The target is bacterial ribose 5-phosphate isomerase A.

Target sequence: MKEIVAAELAKRVKDGELLGIGTGSTVEAALEKIKERVVKEELDLHVVPTSVQSAWKCEEIGLKVLSPVYRGPISWGFDGADAVDGNNWLVKGKGAAMLQEKILAARCKEFVIIVDESKLVKDLRVCPVPVEFISEASSVVEKGLKTLGATKIALRPAVGKHGPIVTEAGNLIYDAEFEKIYPELEERIKSIVGVVESGLFIGYADEILVGGAAGIRSIKSSKVK

Starting minibinder sequence: DLEEYIAKELEDIIRMLEAQLMKYKSKKDSNSENNKEIKAYLYDRMQQIKYKRQFILARIAAR

Structure prediction before any mutation:
Amino acid sequence: MKEIVAAELAKRVKDGELLGIGTGSTVEAALEKIKERVVKEELDLHVVPTSVQSAWKCEEIGLKVLSPVYRGPISWGFDGADAVDGNNWLVKGKGAAMLQEKILAARCKEFVIIVDESKLVKDLRVCPVPVEFISEASSVVEKGLKTLGATKIALRPAVGKHGPIVTEAGNLIYDAEFEKIYPELEERIKSIVGVVESGLFIGYADEILVGGAAGIRSIKSSKVK
Amino acid sequence: DLEEYIAKELEDIIRMLEAQLMKYKSKKDSNSENNKEIKAYLYDRMQQIKYKRQFILARIAAR
Repeated sequence: MKEIVAAELAKRVKDGELLGIGTGSTVEAALEKIKERVVKEELDLHVVPTSVQSAWKCEEIGLKVLSPVYRGPISWGFDGADAVDGNNWLVKGKGAAMLQEKILAARCKEFVIIVDESKLVKDLRVCPVPVEFISEASSVVEKGLKTLGATKIALRPAVGKHGPIVTEAGNLIYDAEFEKIYPELEERIKSIVGVVESGLFIGYADEILVGGAAGIRSIKSSKVK
Repeated sequence: DLEEYIAKELEDIIRMLEAQLMKYKSKKDSNSENNKEIKAYLYDRMQQIKYKRQFILARIAAR
């Protein structure tokens, strides 16, 4: 299913474009399909990545990685998601890149989400919301999340070792389960002193491409700015 | 100690970036312009992470 949506996304790329590139396995599947086009058609593409990992993958396949200080326009970009609901609201951040991914989403004129149908949920409550925070603020953030309706808060562990995961920015992540995902929640999480960013993306996606058993489905929405 | 742990995790990221930069520094690619772009990206990310780690270490030393 990832391969189907990855192939459909790759068809949208045009020679000479400047793209925003998310982070995660669905993005990497799309990059492999883009690689095939780059080789076959000799495409010249510039990219703004969202992590060191996506920068490496982009360079590996022949894409030109722009400087981190590039401030110019990004016509469109794509990313995966951990969950998408019926309002096209997203949960993202399993890859610990939510800060750079939300910055990319805010910069792109068009921001396209690519998922397989397993990521479609009736209610985002089924997914813990990642919250990236500065380590000094752990108790303030924990209390703030509880006040906003978090029922379980877990400090995200590192993979393959003891201890918490540490983001590229030197921050920690809480995974918070909420009783209710309501429209103001993203803004209110962001207002807690010490929160850097959350994995709740309300109104960022312009389009959701879904790969499923019946093929590709496109769900368009208005970006809330 | 959480601050010491974070500093060590950032050190591991820095070491990985240093190793990657050494690979690009030693390459004799005919397409040196592409190598300049990815090297600049990796270098800038590494410097940002180094500054964060140095700040943490200074706080540890001041305790």

All structures and effects on binding described here are computed rather than measured, and may be mistaken.

## Candidate 1: positions 17, 20 and 34

Against the starting binder, the combination of Leu17 to Tyr, Gln20 to Arg and Asn34 to Glu likely wins on predicted binding, by a wide margin. In helix 1, Arg20 keeps the glutamine's contact with target Trp56 and adds a salt bridge to target Glu59. Leu17 rests on target Val52, whereas Tyr17 only grazes Val52 and Glu168. In helix 2, residue 34 leaves target Lys64 for Leu66 and a hydrogen bond to His46.

The new charge pair plausibly helps, but the whole binder shifts and no mutation can be credited alone. This candidate becomes the template, the best design so far, on which further mutations are made.

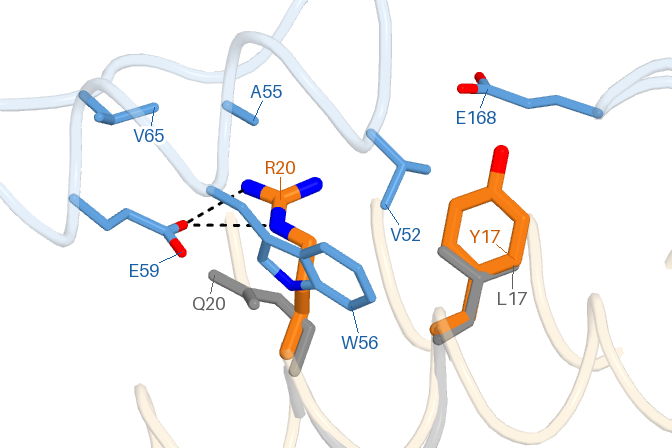
Gln20 to Arg and Leu17 to Tyr near target Val52, Trp56, Glu59 and Glu168, with the old binder laid onto the new pose, old side chains gray, new ones orange and target residues blue. These views use one predicted model apiece and draw its polar contacts as dashes; the text goes by what most predictions agree on, which may be fewer bonds.

## Candidate 2: position 45

Arg45 to Met seems to enhance predicted affinity. The arginine, in helix 2, donates a hydrogen bond to the backbone of target Glu168, while methionine finds no lasting partner. Binder Met16 and Arg20 also lose touch with target Trp56. These losses do not explain the gain, though they suggest that the hydrogen bond is dispensable. Met45 is carried forward.

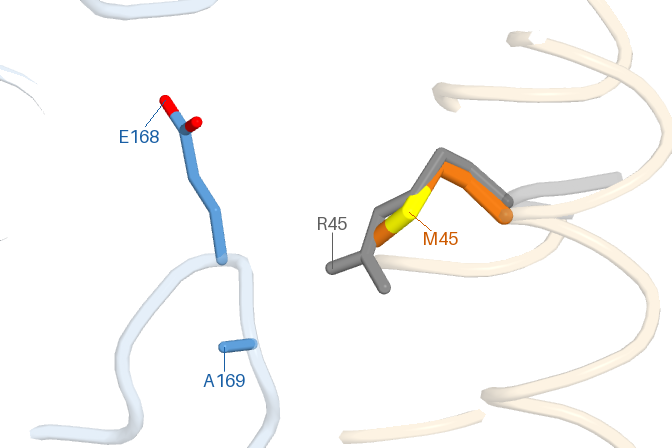
Arg45 to Met beside target Glu168 and Ala169.

## Candidate 3: positions 17 and 49

Together, Tyr17 to His and Ile49 to Leu leave modelled binding essentially as it was. Residue 17 exchanges a glancing contact with target Glu168 for one with Val52, and leucine lies against target Ala169 just as isoleucine does. Both mutations conserve some character, a polar aromatic ring in one case and a branched hydrocarbon in the other, which may account for the tie. The template is unchanged.

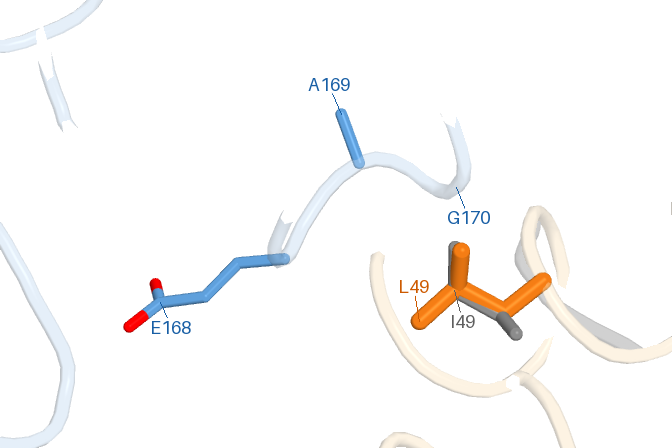
Ile49 to Leu beside target Glu168, Ala169 and Gly170.

## Candidate 4: position 28

For Lys28 to Pro, the computed outcome is positive for binding. Neither side chain engages the target from this site in the loop between the binder's helices, although binder Arg20 gains a contact with target Val52. Proline restricts the backbone and may help set the helices in place. Pro28 joins the template.

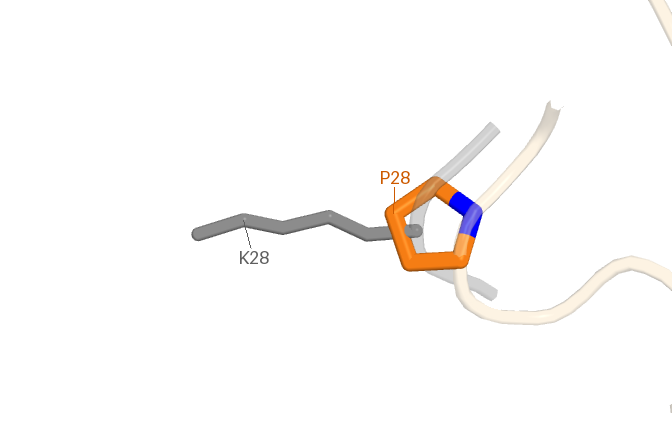
Lys28 to Pro, with no target residue near enough to draw.

## Candidate 5: position 17

As far as binding goes, Tyr17 to Met is predicted to be strongly detrimental. In the current template, the tyrosine forms a hydrogen bond to the backbone of target Glu168. Methionine has neither a rigid ring nor a hydroxyl group, a possible reason for the loss, but the variant cannot be placed reliably enough to read its contacts. Tyr17 stays.

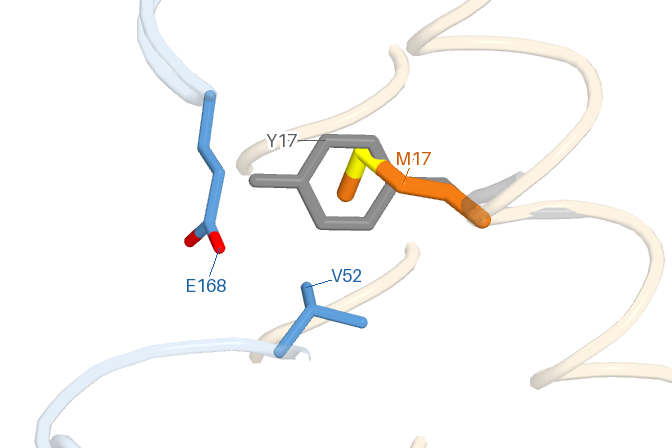
Tyr17 to Met, laid onto the template's pose near target Val52 and Glu168.

## Candidate 6: position 37

Against the template, Glu37 to His likely loses heavily on predicted binding. The glutamate, in helix 2, only brushes target Ser67 and Tyr70; histidine settles against Lys64 and Val65 instead. Contacts change as far away as binder Leu2, which moves from target Pro164 to Leu172, and binder Tyr17 loses its hydrogen bond. The new local packing appears to come at the expense of the wider fit, and Glu37 is retained.

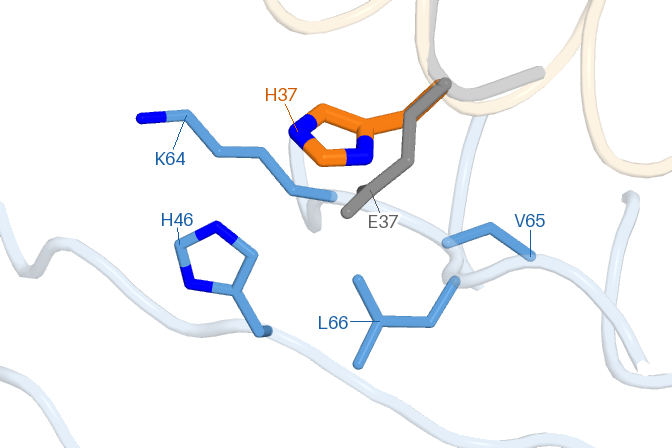
Glu37 to His near target His46, Lys64, Val65 and Leu66, with the old binder laid onto the new pose.

## Candidate 7: positions 17 and 49

Tyr17 to Phe with Ile49 to Gly seems to diminish computed affinity. Phenylalanine touches target Val52 but lacks the hydroxyl that bonds to the Glu168 backbone. Glycine gives up the contact with target Ala169 and is also a poor helix former. Either mutation could be responsible, and neither is kept.

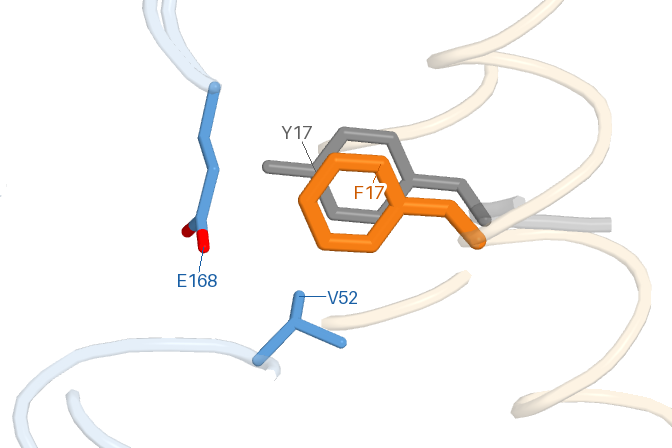
Tyr17 to Phe beside target Val52 and Glu168.

## Candidate 8: positions 6 and 12

The joint effect of Ile6 to Leu and Asp12 to Asn is to boost predicted binding. In helix 1, Ile6 sits against target Leu172, whereas Leu6 spreads light contacts over Ser135, Val166 and Leu172. Residue 12 loses its charge but stays at the fringe of target Lys161. Leucine's greater preference for helices may contribute, although the contacts offer no clear explanation and the two effects cannot be separated. Both mutations enter the template.

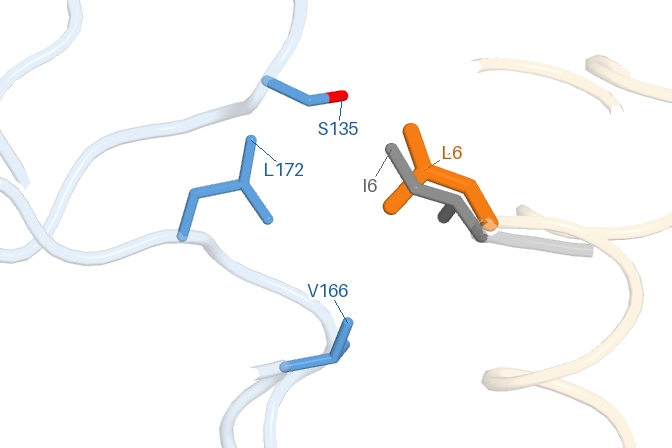
Ile6 to Leu among target Ser135, Val166 and Leu172.

## Candidate 9: positions 16 and 20

For Met16 to Ile with Arg20 to His, the computed outcome is negative for binding. Isoleucine loses the methionine's contact with target Val52. His20 still meets Val52 but, being shorter and mostly neutral, does not reproduce the salt bridge to target Glu59. Binder Lys23 also leaves that carboxylate, and binder Lys27 pairs with it instead, apparently without making up the losses. The template stands.

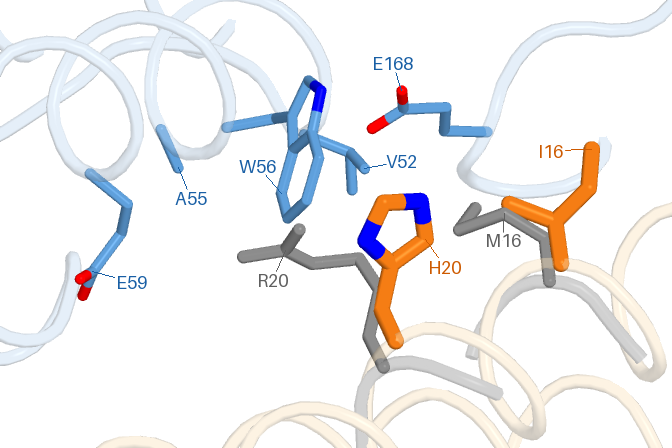
Arg20 to His and Met16 to Ile near target Val52, Trp56 and Glu59.

## Candidate 10: position 55

Phe55 to Gln is expected to be beneficial for binding. Neither residue makes a persistent contact with the target, so the interface does not explain the result. One possibility is that a polar side chain suits this part of helix 2 better than a hydrophobic ring. Gln55 is adopted.

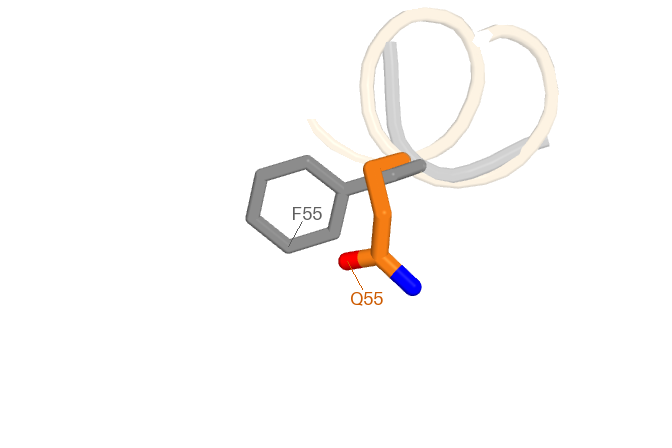
Phe55 to Gln, with no target residue within drawing range.

## Candidate 11: position 5

Against the template, Tyr5 to Gln likely loses on modelled binding, and by a great deal. The tyrosine, early in helix 1, lies across target Gly163 and Pro164 and forms a hydrogen bond to the Pro164 backbone. Glutamine contacts target His162 and Gly163, abandoning Pro164, while binder Ile13 comes away from target Val166. Glycine and proline offer a good surface for a flat ring, which a flexible amide probably cannot cover as well. Tyr5 remains.

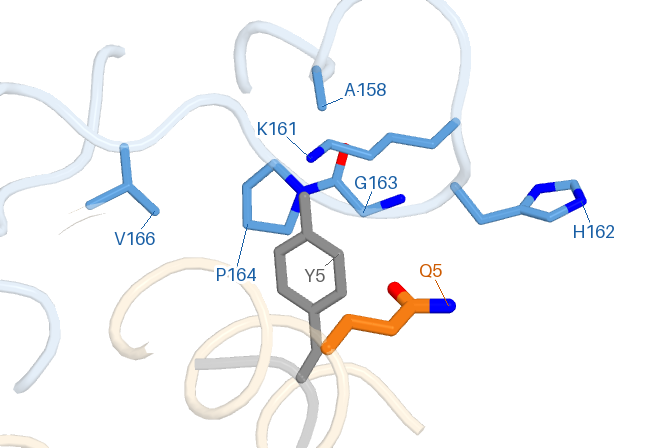
Tyr5 to Gln beside target His162, Gly163, Pro164 and Val166.

## Candidate 12: position 17

Tyr17 to Leu seems to diminish predicted affinity sharply. Restoring the starting residue removes the hydrogen bond to the backbone of target Glu168 and leaves position 17 without a stable contact. Binder Ile13 again loses target Val166. Together with the methionine result, this suggests that hydrophobic bulk alone is insufficient here, and the template keeps its tyrosine.

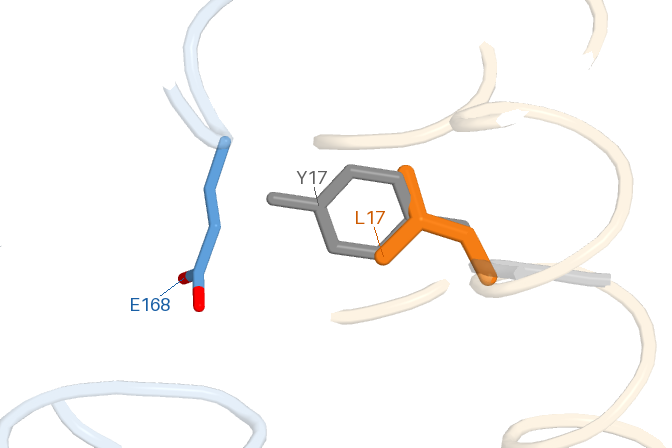
Tyr17 to Leu beside target Glu168.

## Candidate 13: position 24

The effect of Tyr24 to Asn is to reduce modelled binding. From late in helix 1, the tyrosine both leans on target Glu59 and forms a hydrogen bond with it. Asparagine can also donate hydrogen bonds, but is presumably too short to span the gap, and it holds no contact with the target. The mutation is dropped.

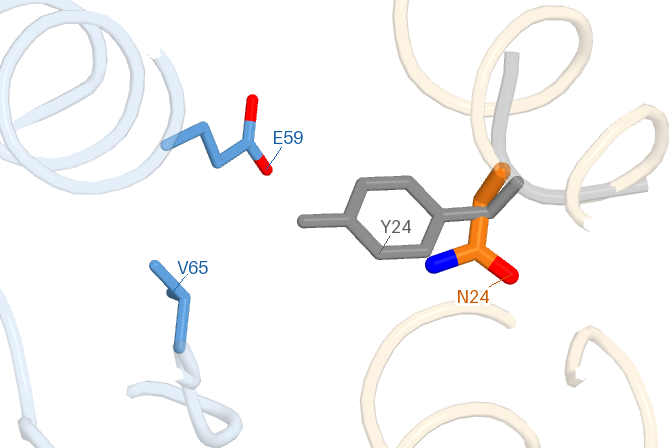
Tyr24 to Asn near target Glu59 and Val65.

## Candidate 14: positions 2, 6 and 17

For Leu2 to Val, Leu6 to Met and Tyr17 to Trp together, the computed outcome is negative for binding. The shorter Val2 loses target Pro164, while Met6 sits more firmly on target Val166 and Leu172. Trp17 preserves the backbone hydrogen bond to target Glu168 and adds packing against that residue and Val52. The lost proline contact or the bulk of the indole might outweigh these additions, but the cause is unresolved. None of the three is carried forward.

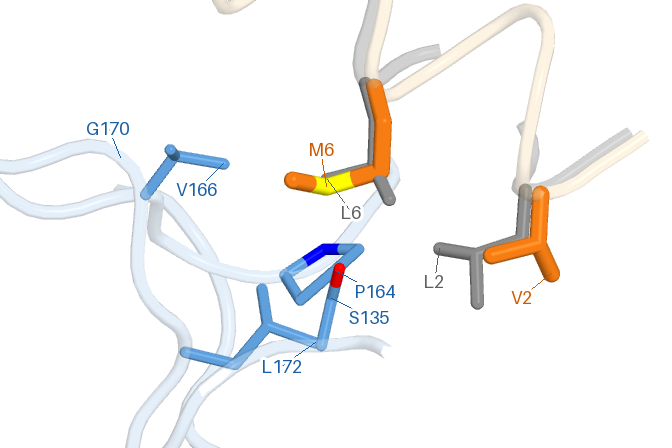
Leu6 to Met and Leu2 to Val near target Pro164, Val166 and Leu172.

## Candidate 15: position 9

As far as binding goes, Glu9 to Met is predicted to be highly detrimental. The glutamate, in helix 1, forms a salt bridge with target Lys161 and rests against Val166. Methionine could supply nonpolar contact but cannot pair with lysine, so the charge is probably important. The variant has no dependable pose in which to check this, and Glu9 stays.

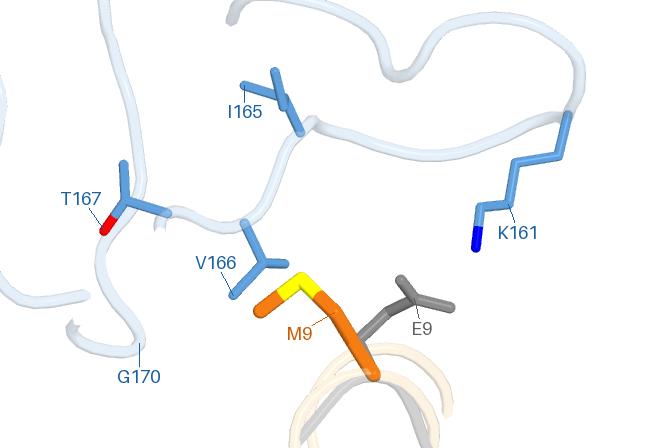
Glu9 to Met, laid onto the template's pose near target Lys161 and Val166.

## Candidate 16: positions 6 and 20

Against the template, Leu6 to Gly with Arg20 to Glu likely loses badly on predicted binding. Glycine removes the side chain that skims target Ser135, Val166 and Leu172. Arg20 lies along target Val52 and Trp56 and pairs with Glu59, which a glutamate would be expected to repel. Both changes are plausible causes, but the variant's placement is too uncertain to show new contacts. The template is unchanged.

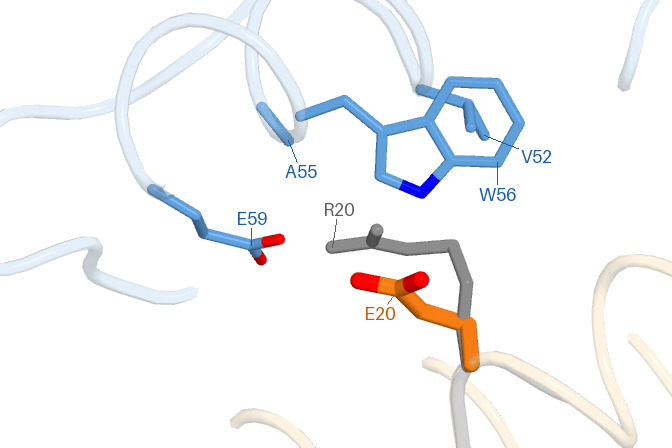
Arg20 to Glu, laid onto the template's pose near target Val52, Trp56 and Glu59.

## Candidate 17: positions 5, 6 and 52

Tyr5 to Leu, Leu6 to Met and Lys52 to Gly together seem to diminish computed affinity greatly. Leucine lacks the ring and hydroxyl that Tyr5 presents to target Pro164, and Met6 alters a light contact near target Leu172. Glycine cannot replace the hydrogen bonds from Lys52 to target Asn171 and the Ala169 backbone. No trustworthy pose emerges, the loss cannot be assigned to one mutation, and all three are discarded.

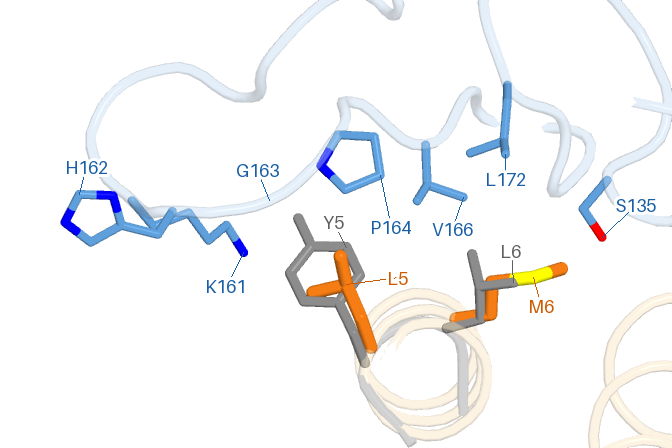
Tyr5 to Leu and Leu6 to Met, laid onto the template's pose near target Gly163, Pro164, Val166 and Leu172.

## Candidate 18: position 52

The effect of Lys52 to Pro is to reduce predicted binding severely. Proline removes the amino group that bonds to target Asn171 and the Ala169 backbone, and it is also liable to distort helix 2. With no reliable model of the bound variant, lost bonds cannot be distinguished from a damaged fold. Lys52 is retained.

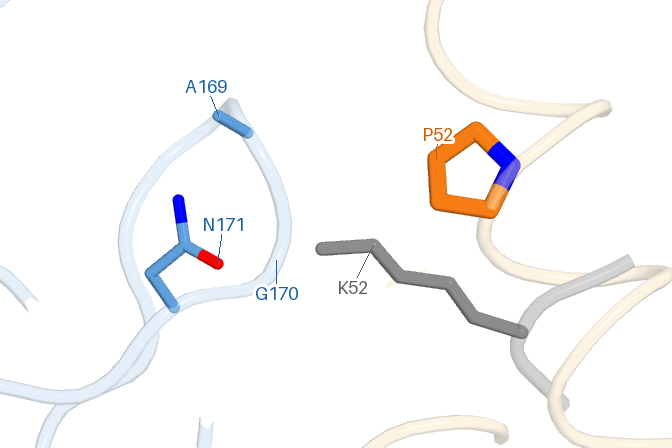
Lys52 to Pro beside target Ala169, Gly170 and Asn171.

## The final design

The best design overall is candidate 10, which has a confidently modelled interface and is predicted to bind far better than the starting binder. It carries Ile6 to Leu, Asp12 to Asn, Leu17 to Tyr, Gln20 to Arg, Lys28 to Pro, Asn34 to Glu, Arg45 to Met and Phe55 to Gln.

Final sequence: DLEEYLAKELENIIRMYEARLMKYKSKPDSNSEENKEIKAYLYDMMQQIKYKRQQILARIAAR

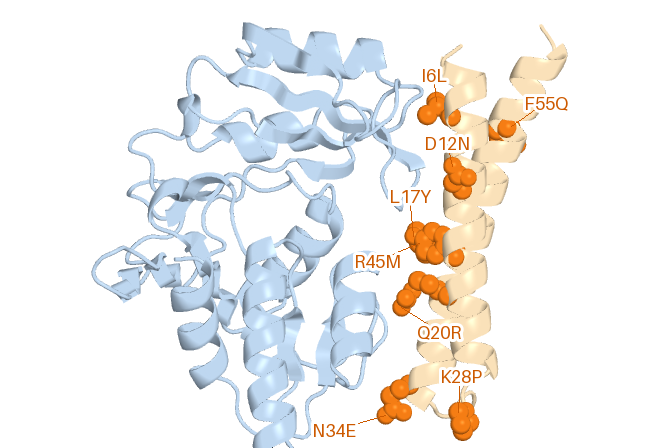
The final complex, with the target pale blue, the binder pale orange and side chains that differ from the start shown as orange spheres.

## What the target asks of a binder

Along the target loop from Lys161 to Glu168, the predictions favor binder side chains that make specific polar contacts. Single mutations give the clearest support to tyrosine at position 5, covering target Gly163 and Pro164; glutamate at 9, paired with target Lys161; and tyrosine at 17, bonded to the target Glu168 backbone. Histidine may be tolerated at 17, although it appears only in a double mutant of an earlier template. Binder Leu2 and Ile13 add nonpolar contact along the same loop.

Around target Glu59, the predictions favor long cationic or hydrogen-bonding side chains, supplied by binder Arg20, Lys23 and Tyr24, of which only Tyr24 is tested alone. On helix 2 they favor glutamate over histidine at 37, beside target Ser67, and lysine at 52, reaching target Ala169 and Asn171. Binder Ile38 and Tyr41 cover the target loop from Val65 to Val69, while a branched hydrophobic residue at 49 meets target Ala169. Among positions without lasting target contact, proline at 28, methionine at 45 and glutamine at 55 are preferred.

The predictions disfavor replacing the tyrosines at 5, 17 and 24 with nonaromatic residues, removing the charge at 9, and placing proline at 52. On the less direct evidence of combined mutations, they also argue against glycine within either helix and against losing or reversing the positive charge at 20.